Tuning a nanobody against the truncated hemoglobin GlbN

The starting design was a 113-residue nanobody that sat against a mostly helical face of GlbN, a bacterial group 1 truncated hemoglobin. All structures and effects on binding described here were computational calls, based on predicted interfaces rather than measurements.

Target sequence: MFVTGSPRSATAGSPPSTQAGSQKTLYERLGGYDAISAVVSDFGNRLFADPKLASSFGGLPPDRQARFKQLNVLMVCAATGGPCTYIGRAMPATHQGMKITDIQFDQVAAHLVTTLDKFKVPQPEKGELLAIIGGLRGDIVGK

Starting nanobody: QVQLQESGGGLVQAGGSLRLSCAASGNTFSLKIMGWYRQAPGKEREFVAAIWKSGSAFYADSVKGRFTISRDNAKNTVYLQMNSLKPEDTAVYYCASLSSDYWGQGTQVTVSS

This is the structural model for those sequences.
Amino acid sequence: MFVTGSPRSATAGSPPSTQAGSQKTLYERLGGYDAISAVVSDFGNRLFADPKLASSFGGLPPDRQARFKQLNVLMVCAATGGPCTYIGRAMPATHQGMKITDIQFDQVAAHLVTTLDKFKVPQPEKGELLAIIGGLRGDIVGK
Amino acid sequence: QVQLQESGGGLVQAGGSLRLSCAASGNTFSLKIMGWYRQAPGKEREFVAAIWKSGSAFYADSVKGRFTISRDNAKNTVYLQMNSLKPEDTAVYYCASLSSDYWGQGTQVTVSS
């Protein structure tokens, strides 16, 4: 798996007046569907194995783990500009009654960084993904 | 562009403490997520801690409970308080943006037993 985001010019907003070609979506810069699927699989496995997150992710049977991964692949694919439609429930409804804390959310973010570093995702693309996930905090925490 | 400058590294006995600082200069409004990585000899650079502009922070498991990251947005400075240091913490520590490709030059931390 290789994610090769354009250097600075893809995200730093180089003046578009002099640059040719279309900007790549975050989806493309991450390496497309198979790359996102691999990232989500590694990330999910870290969540499922973490005792500190057991109230939310502990003991999920294989089919539920697969469902989690599939829905998150679709969400990331769609949110990053890929050719996917997210087919799950809205984030607040999905997390209703789970009582996820800010501390747990931050532990999830740490796992995401670890996964992205394993896959050698460059810092600009990592930051865009973290911003997307961070934007979900209000929909997830305290439900 | 952004420049990141670490300070505060040095030699310390096991069980001791150090505080690293990272001063950012230049066009710093893009530094939404800041953090620290470290690299021990012969090992890959590894994530240590990160902090959102809001002040919310997250940590690698190996340092959780011993290290505290903080930031002063007015001073464009990020800090890493390292307590209960172990020889395994010996590394070059790098300040980095996790939202852009900016890295400091690194500061050596050596923990002697």
């Amino acid at each position: 798996m290789f994610v090769t985001g354009s250097p600075r010019s893809a995200t730093a907003g180089s003046p578009p007046s002099t640059q040719a070609g279309s900007q790549k979506t975050l989806y493309e810069r991450l390496g497309g569907y198979d790359a996102i699927s691999a990232v989500v699989s590694d990330f999910g496995n870290r969540l499922f194995a973490d005792p500190k997150l057991a109230s939310s992710f502990g003991g999920l049977p294989p089919d539920r783990q697969a469902r989690f991964k599939q829905l998150n692949v679709l969400m990331v694919c769609a949110a990053t500009g890929g050719p996917c439609t997210y087919i799950g429930r809205a984030m607040p409804a999905t997390h209703q009654g789970m009582k996820i804390t800010d501390i747990q959310f931050d532990q999830v973010a740490a796992h995401l960084v670890t996964t992205l570093d394993k896959f050698k995702v460059p810092q600009p693309e990592k930051g865009e993904l973290l911003a997307i996930i961070g934007g979900l905090r209000g929909d997830i925490v305290g439900k | 562009q952004v420049q990141l400058q670490e300070s505060g590294g040095g030699l310390v006995q096991a069980g001791g403490s150090l505080r690293l600082s990272c001063a950012a200069s230049g066009n710093t409004f893009s530094l939404k997520i800041m953090g620290w990585y470290r690299q021990a000899p012969g090992k890959e650079r590894e994530f240590v801690a990160a902090i959102w502009k809001s002040g919310s922070a997250f940590y690698a498991d190996s340092v959780k409970g011993r290290f505290t990251i903080s930031r002063d947005n007015a001073k464009n400075t990020v800090y890493l308080q390292m307590n209960s240091l172990k020889p395994e913490d010996t590394a070059v520590y790098y300040c980095a943006s996790l939202s852009s490709d900016y890295w400091g030059q690194g500061t050596q931390v050596t923990v002697s037993s």

Numbering runs sequentially along each chain, with no antibody scheme. The binder's Ile33, Phe47, Trp52, Phe58 and Leu98 covered a nonpolar patch that included the target's Ala109, Ala110, Val113 and Leu130. Its framework added polar links: Tyr37 hydrogen-bonded to the target's Asp117 and Lys126, Glu44 formed a salt bridge with Lys120, and Asp61 and Lys64 hydrogen-bonded to Gln107. Every swap below was made in the binder, on the best design so far.

The first trial was S99I, in CDR3, where serine grazed the target's Gln123, Pro124 and Gly127. The swap was predicted to be strongly unfavorable for binding. No reliable binding geometry emerged, perhaps because a branched, nonpolar side chain fitted poorly so near the target's backbone.

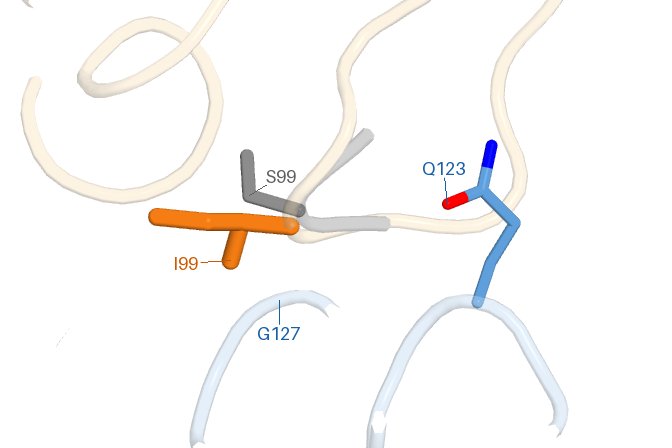
S99I beside the target's Gln123 and Gly127, with the old side chain gray, the new one orange and target residues blue. In every panel, a dashed line is a polar contact in that particular model; the discussion ignores those that don't recur across predictions.

Trial 2 made Y59F in CDR2, where tyrosine only brushed the target's Ala110. Predicted affinity roughly matched the starting design, which was retained. Phenylalanine kept the same faint contact, suggesting that the hydroxyl contributed little.

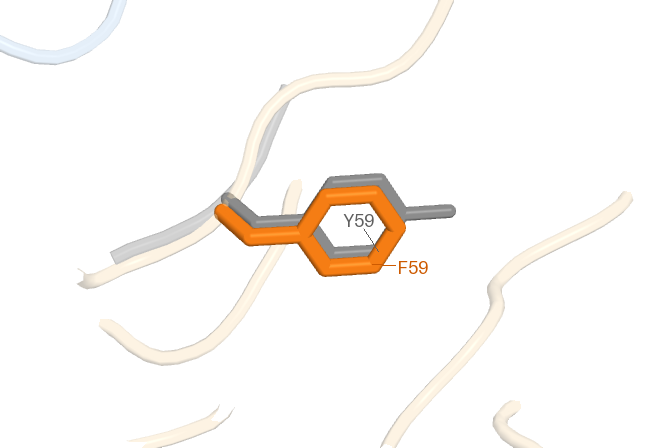
Y59F, with no target residue near enough to draw.

Trial 3 made S100T, at a CDR3 serine that lightly touched the target's Gln123. Modelled target engagement was reduced. Threonine touched Gln123 just as lightly, so the contacts did not explain the drop.

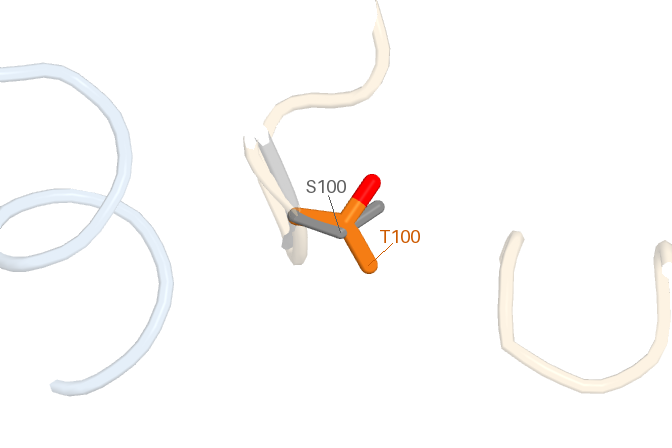
S100T, with the old binder overlaid on the new pose and no target residue in range.

In trial 4, S56D replaced a CDR2 serine that hydrogen-bonded to the target's Asp106. The predicted outcome was a loss of affinity. Aspartate formed a salt bridge with the target's Arg137, but the bond to Asp106 vanished, as did the contact between the binder's Leu98 and the target's Val113. A negative charge near Asp106 probably cost more than the new bridge repaid.

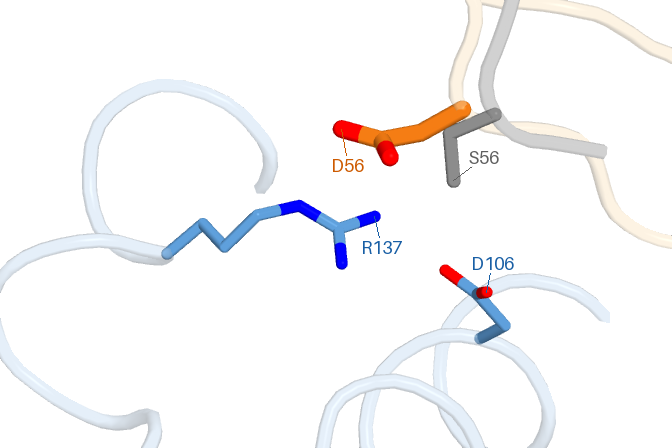
S56D with the target's Asp106 and Arg137.

Trial 5 made F58W, at a ring resting on the target's Asp106, Ala109, Ala110 and Val113. This variant was expected to bind much less strongly. It could not be placed with confidence, suggesting that the helix surface had no room for a larger ring.

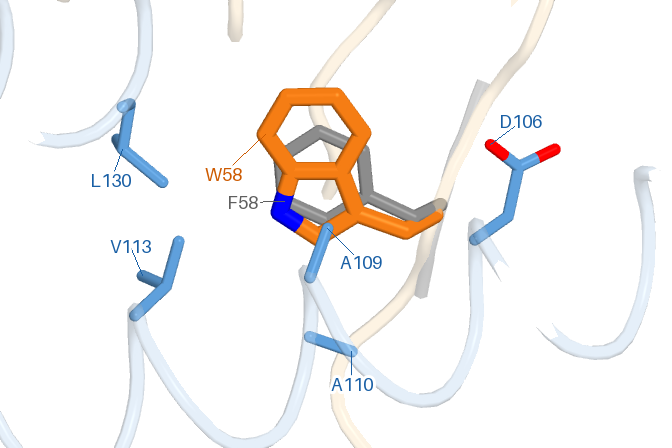
F58W with the target's Asp106, Ala109, Ala110, Val113 and Leu130.

Trial 6 made I33L in CDR1, where isoleucine leaned against the target's Leu130. The swap was computed to be unfavorable. Leucine still reached Leu130, so the contacts offered no clear cause, though its different branching may have fitted less snugly.

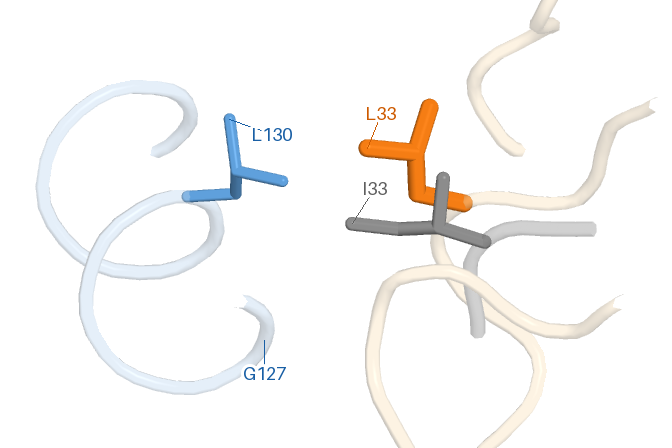
I33L near the target's Gly127 and Leu130.

Trial 7 combined F58Y, at the ring lying over the target's Ala109 and Ala110, with Y102F, at a CDR3 residue without lasting target contact. Predicted affinity decreased sharply, and the complex became uncertain. A hydroxyl crowding the nonpolar patch would agree with the tryptophan result, but the two swaps could not be separated.

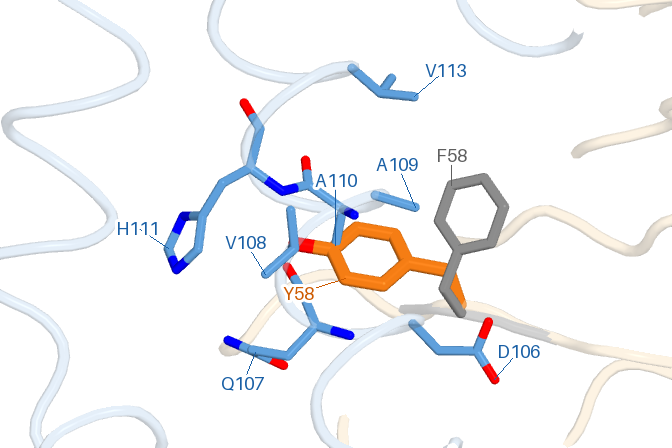
F58Y overlaid on the earlier pose, beside the target's Asp106 through His111 and Val113.

Trial 8 made A57H, at a CDR2 alanine in glancing contact with the target's Asp106. Modelled engagement was greatly reduced. No dependable pose was found, possibly because the ring disturbed the placement of neighboring binder residues.

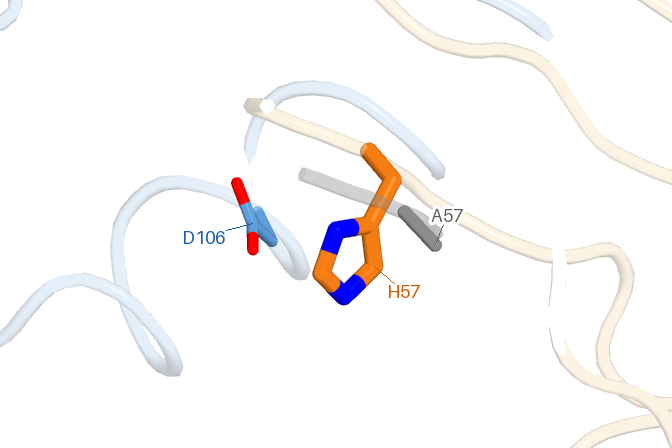
A57H beside the target's Asp106.

Trial 9 changed the same alanine, at the fringe of the target's Asp106, with A57Y. The prediction was a large loss of affinity. Again the binder had no settled position, and two different rings giving this result pointed to bulk as the problem.

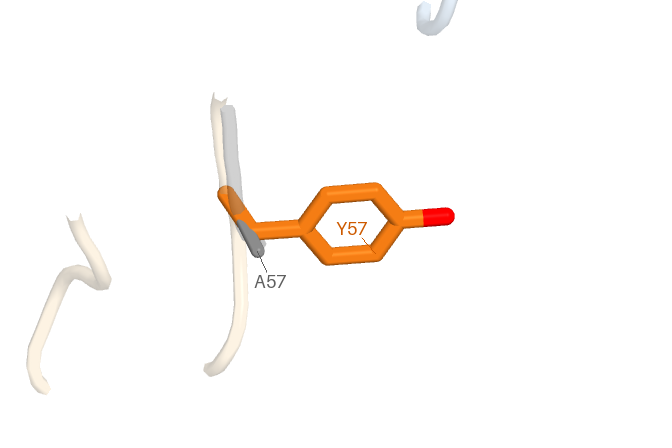
A57Y overlaid on the earlier pose, with no target residue near enough to draw.

Trial 10 paired W52V with S100Y. The tryptophan lay against the target's Leu130 and Gly134, while the serine skimmed Gln123. The variant was expected to bind far less strongly, and its placement was unreliable. Valine may have left the patch uncovered, or tyrosine may have crowded CDR3.

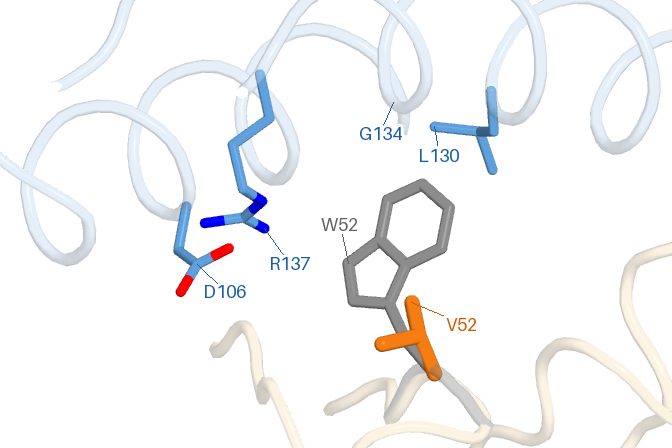
W52V overlaid on the earlier pose, with the target's Asp106, Leu130, Gly134 and Arg137.

Trial 11 made L98V. This CDR3 leucine touched the target's Val113 and shared a backbone hydrogen bond with Gly127. The swap was predicted to be highly unfavorable. No trustworthy complex resulted, perhaps because the shorter valine could not reach Val113 while its backbone stayed by Gly127.

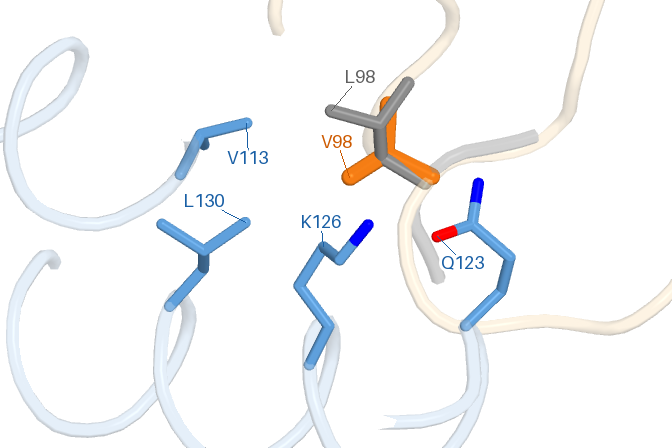
L98V overlaid on the earlier pose, with the target's Val113, Gln123, Lys126 and Leu130.

Trial 12 made Y102H, where tyrosine had no persistent target partner. Computed affinity decreased. Histidine found no steady partner either, but the binder's Leu98 lost contact with the target's Val113, hinting at an indirect effect on the shape of CDR3.

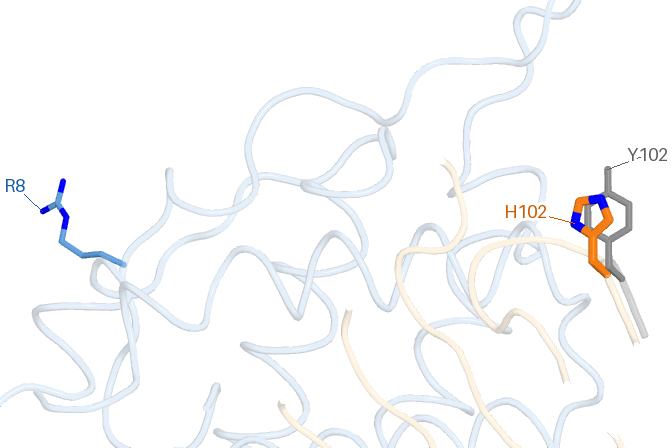
Y102H with the target's Arg8.

Trial 13 made D101L, at a CDR3 aspartate resting against the target's Pro124. Predicted engagement fell steeply. The model gave no convincing arrangement, so the cause was unclear, although the aspartate may have helped shape the loop.

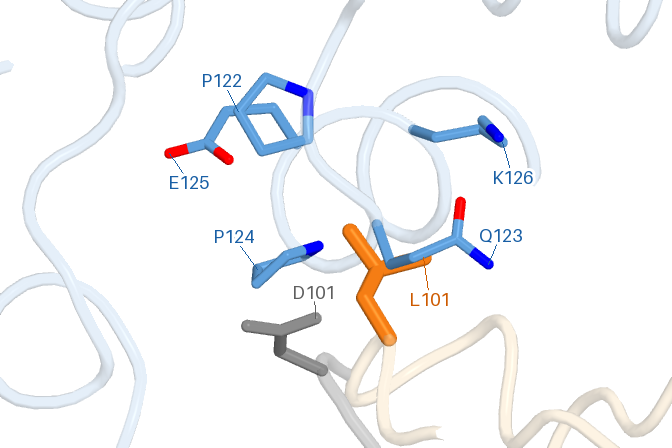
D101L overlaid on the earlier pose, beside the target's Pro122 through Lys126.

Trial 14 combined F29S, at a CDR1 residue with no stable target contact, and S99N, at the serine grazing the target's Gln123, Pro124 and Gly127. The predicted outcome was a gain of affinity, and both swaps were carried forward. Ser29 had no steady partner, while Asn99 settled against Gly127. The binder's Phe47 gained contact with the target's Ala110, and Ser56 added a hydrogen bond to Arg137. However, the binder's Asp101 left Pro124, and Asp61 came near the like-charged Asp50 of the target. Polar asparagine may have suited this spot better than isoleucine, but neither swap could be credited alone.

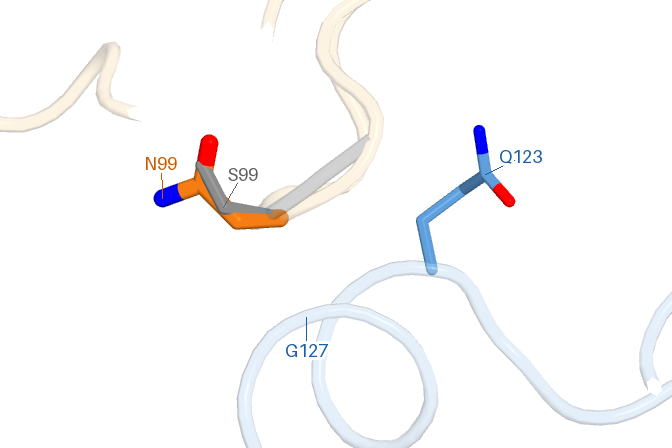
S99N with the target's Gln123 and Gly127.

Trial 15 made S56R, at the serine now hydrogen-bonded to the target's Asp106 and Arg137. The variant was expected to bind more strongly and became the best design so far. Arginine lay against the target's Asp102 and Asp106 and formed a salt bridge with the latter, despite the nearby positive charge of Arg137. Together with S56D, this suggested that complementing the acidic residues mattered more than pairing with Arg137.

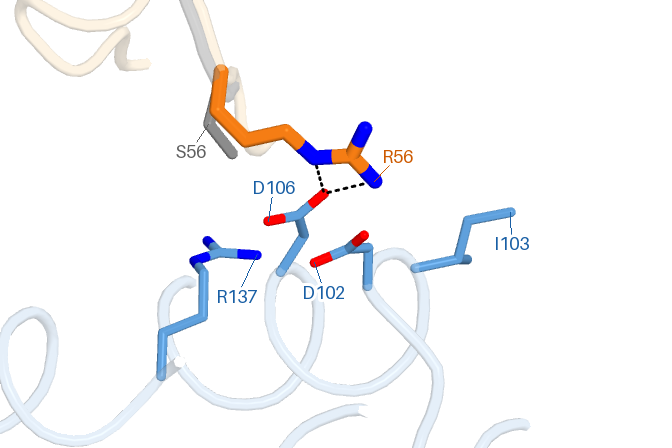
S56R with the target's Asp102, Ile103, Asp106 and Arg137.

Trial 16 combined S97D and S100T. Ser97 made a backbone hydrogen bond to the target's Gln123, and Ser100 brushed Gln123 and Pro124. The pair was predicted to be strongly unfavorable. Both new residues made backbone hydrogen bonds to Gln123, and the binder's Asp101 returned to Pro124, but Leu98 lost the target's Val113 and Leu130. That lost packing probably outweighed the gains, though the share due to each swap was unknown.

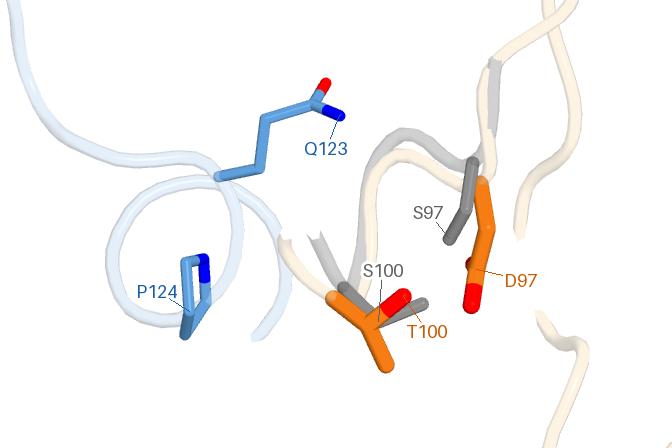
S97D and S100T with the target's Gln123 and Pro124.

Trial 17 made A57G, at the alanine that just reached the target's Asp106. Predicted affinity increased over the best design so far, and the swap was kept. Glycine itself remained marginal, but the binder's Trp52 gained a hydrogen bond to Asp106 and contact with Ala109, while Arg56 kept its salt bridge with less packing against Asp106. A smaller, more flexible residue may have let CDR2 settle, consistent with the results for histidine and tyrosine.

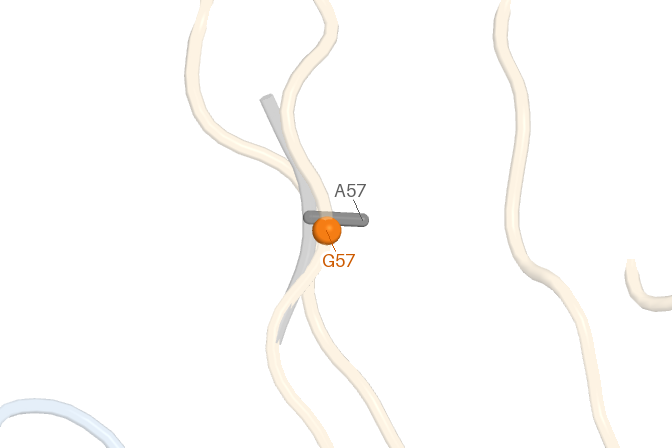
A57G, with no target residue near enough to draw.

Trial 18 paired W52A with S100T. The tryptophan hydrogen-bonded to the target's Asp106 and covered Ala109, Leu130 and Gly134, while the serine skimmed Gln123 and Pro124. Modelled engagement was far lower. The binder shifted, leaving Ala52 against only Asp106, Thr100 without a steady partner and Ile33 off the target's Leu130. Losing the broad ring was a plausible cause, but S100T had also been unfavorable alone.

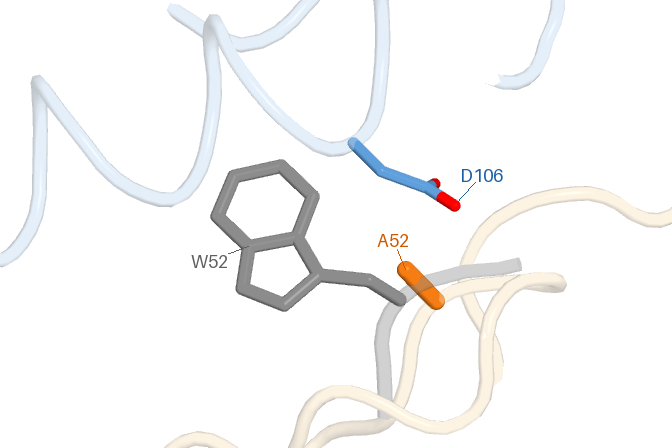
W52A by the target's Asp106, with the old binder overlaid on the new pose.

The best design overall came from trial 17 and carried F29S, S56R, A57G and S99N. It was predicted to bind far better than the start, with a confidently modelled interface.

Final nanobody: QVQLQESGGGLVQAGGSLRLSCAASGNTSSLKIMGWYRQAPGKEREFVAAIWKSGRGFYADSVKGRFTISRDNAKNTVYLQMNSLKPEDTAVYYCASLNSDYWGQGTQVTVSS

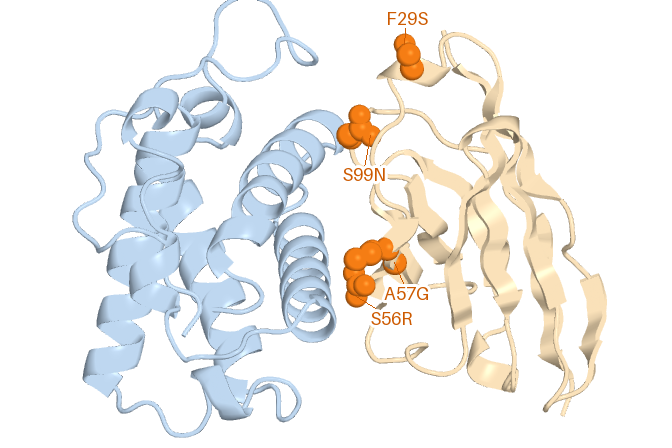
The final complex, with the target pale blue, the binder pale orange and the changed side chains as orange spheres.

For this target, the predictions favored closely fitted nonpolar side chains over its Ala109, Ala110, Val113 and Leu130, supplied by the binder's Ile33, Phe47, Trp52, Phe58 and Leu98. They favored arginine at binder position 56, facing the target's Asp102 and Asp106, and glycine at 57. Asparagine at 99 was favored only in the company of Ser29. The framework links from Tyr37, Glu44, Asp61 and Lys64 persisted, but were never tested by swaps.

The predictions argued against negative charge at binder position 56, rings at 57, a larger ring at 58, isoleucine at 99 and, less directly, small side chains at 52. Even the conservative I33L, L98V and S100T were disfavored, as were D101L and Y102H. Above all, new polar contacts did not appear to compensate when the binder's Leu98 lost its hold on the target's Val113.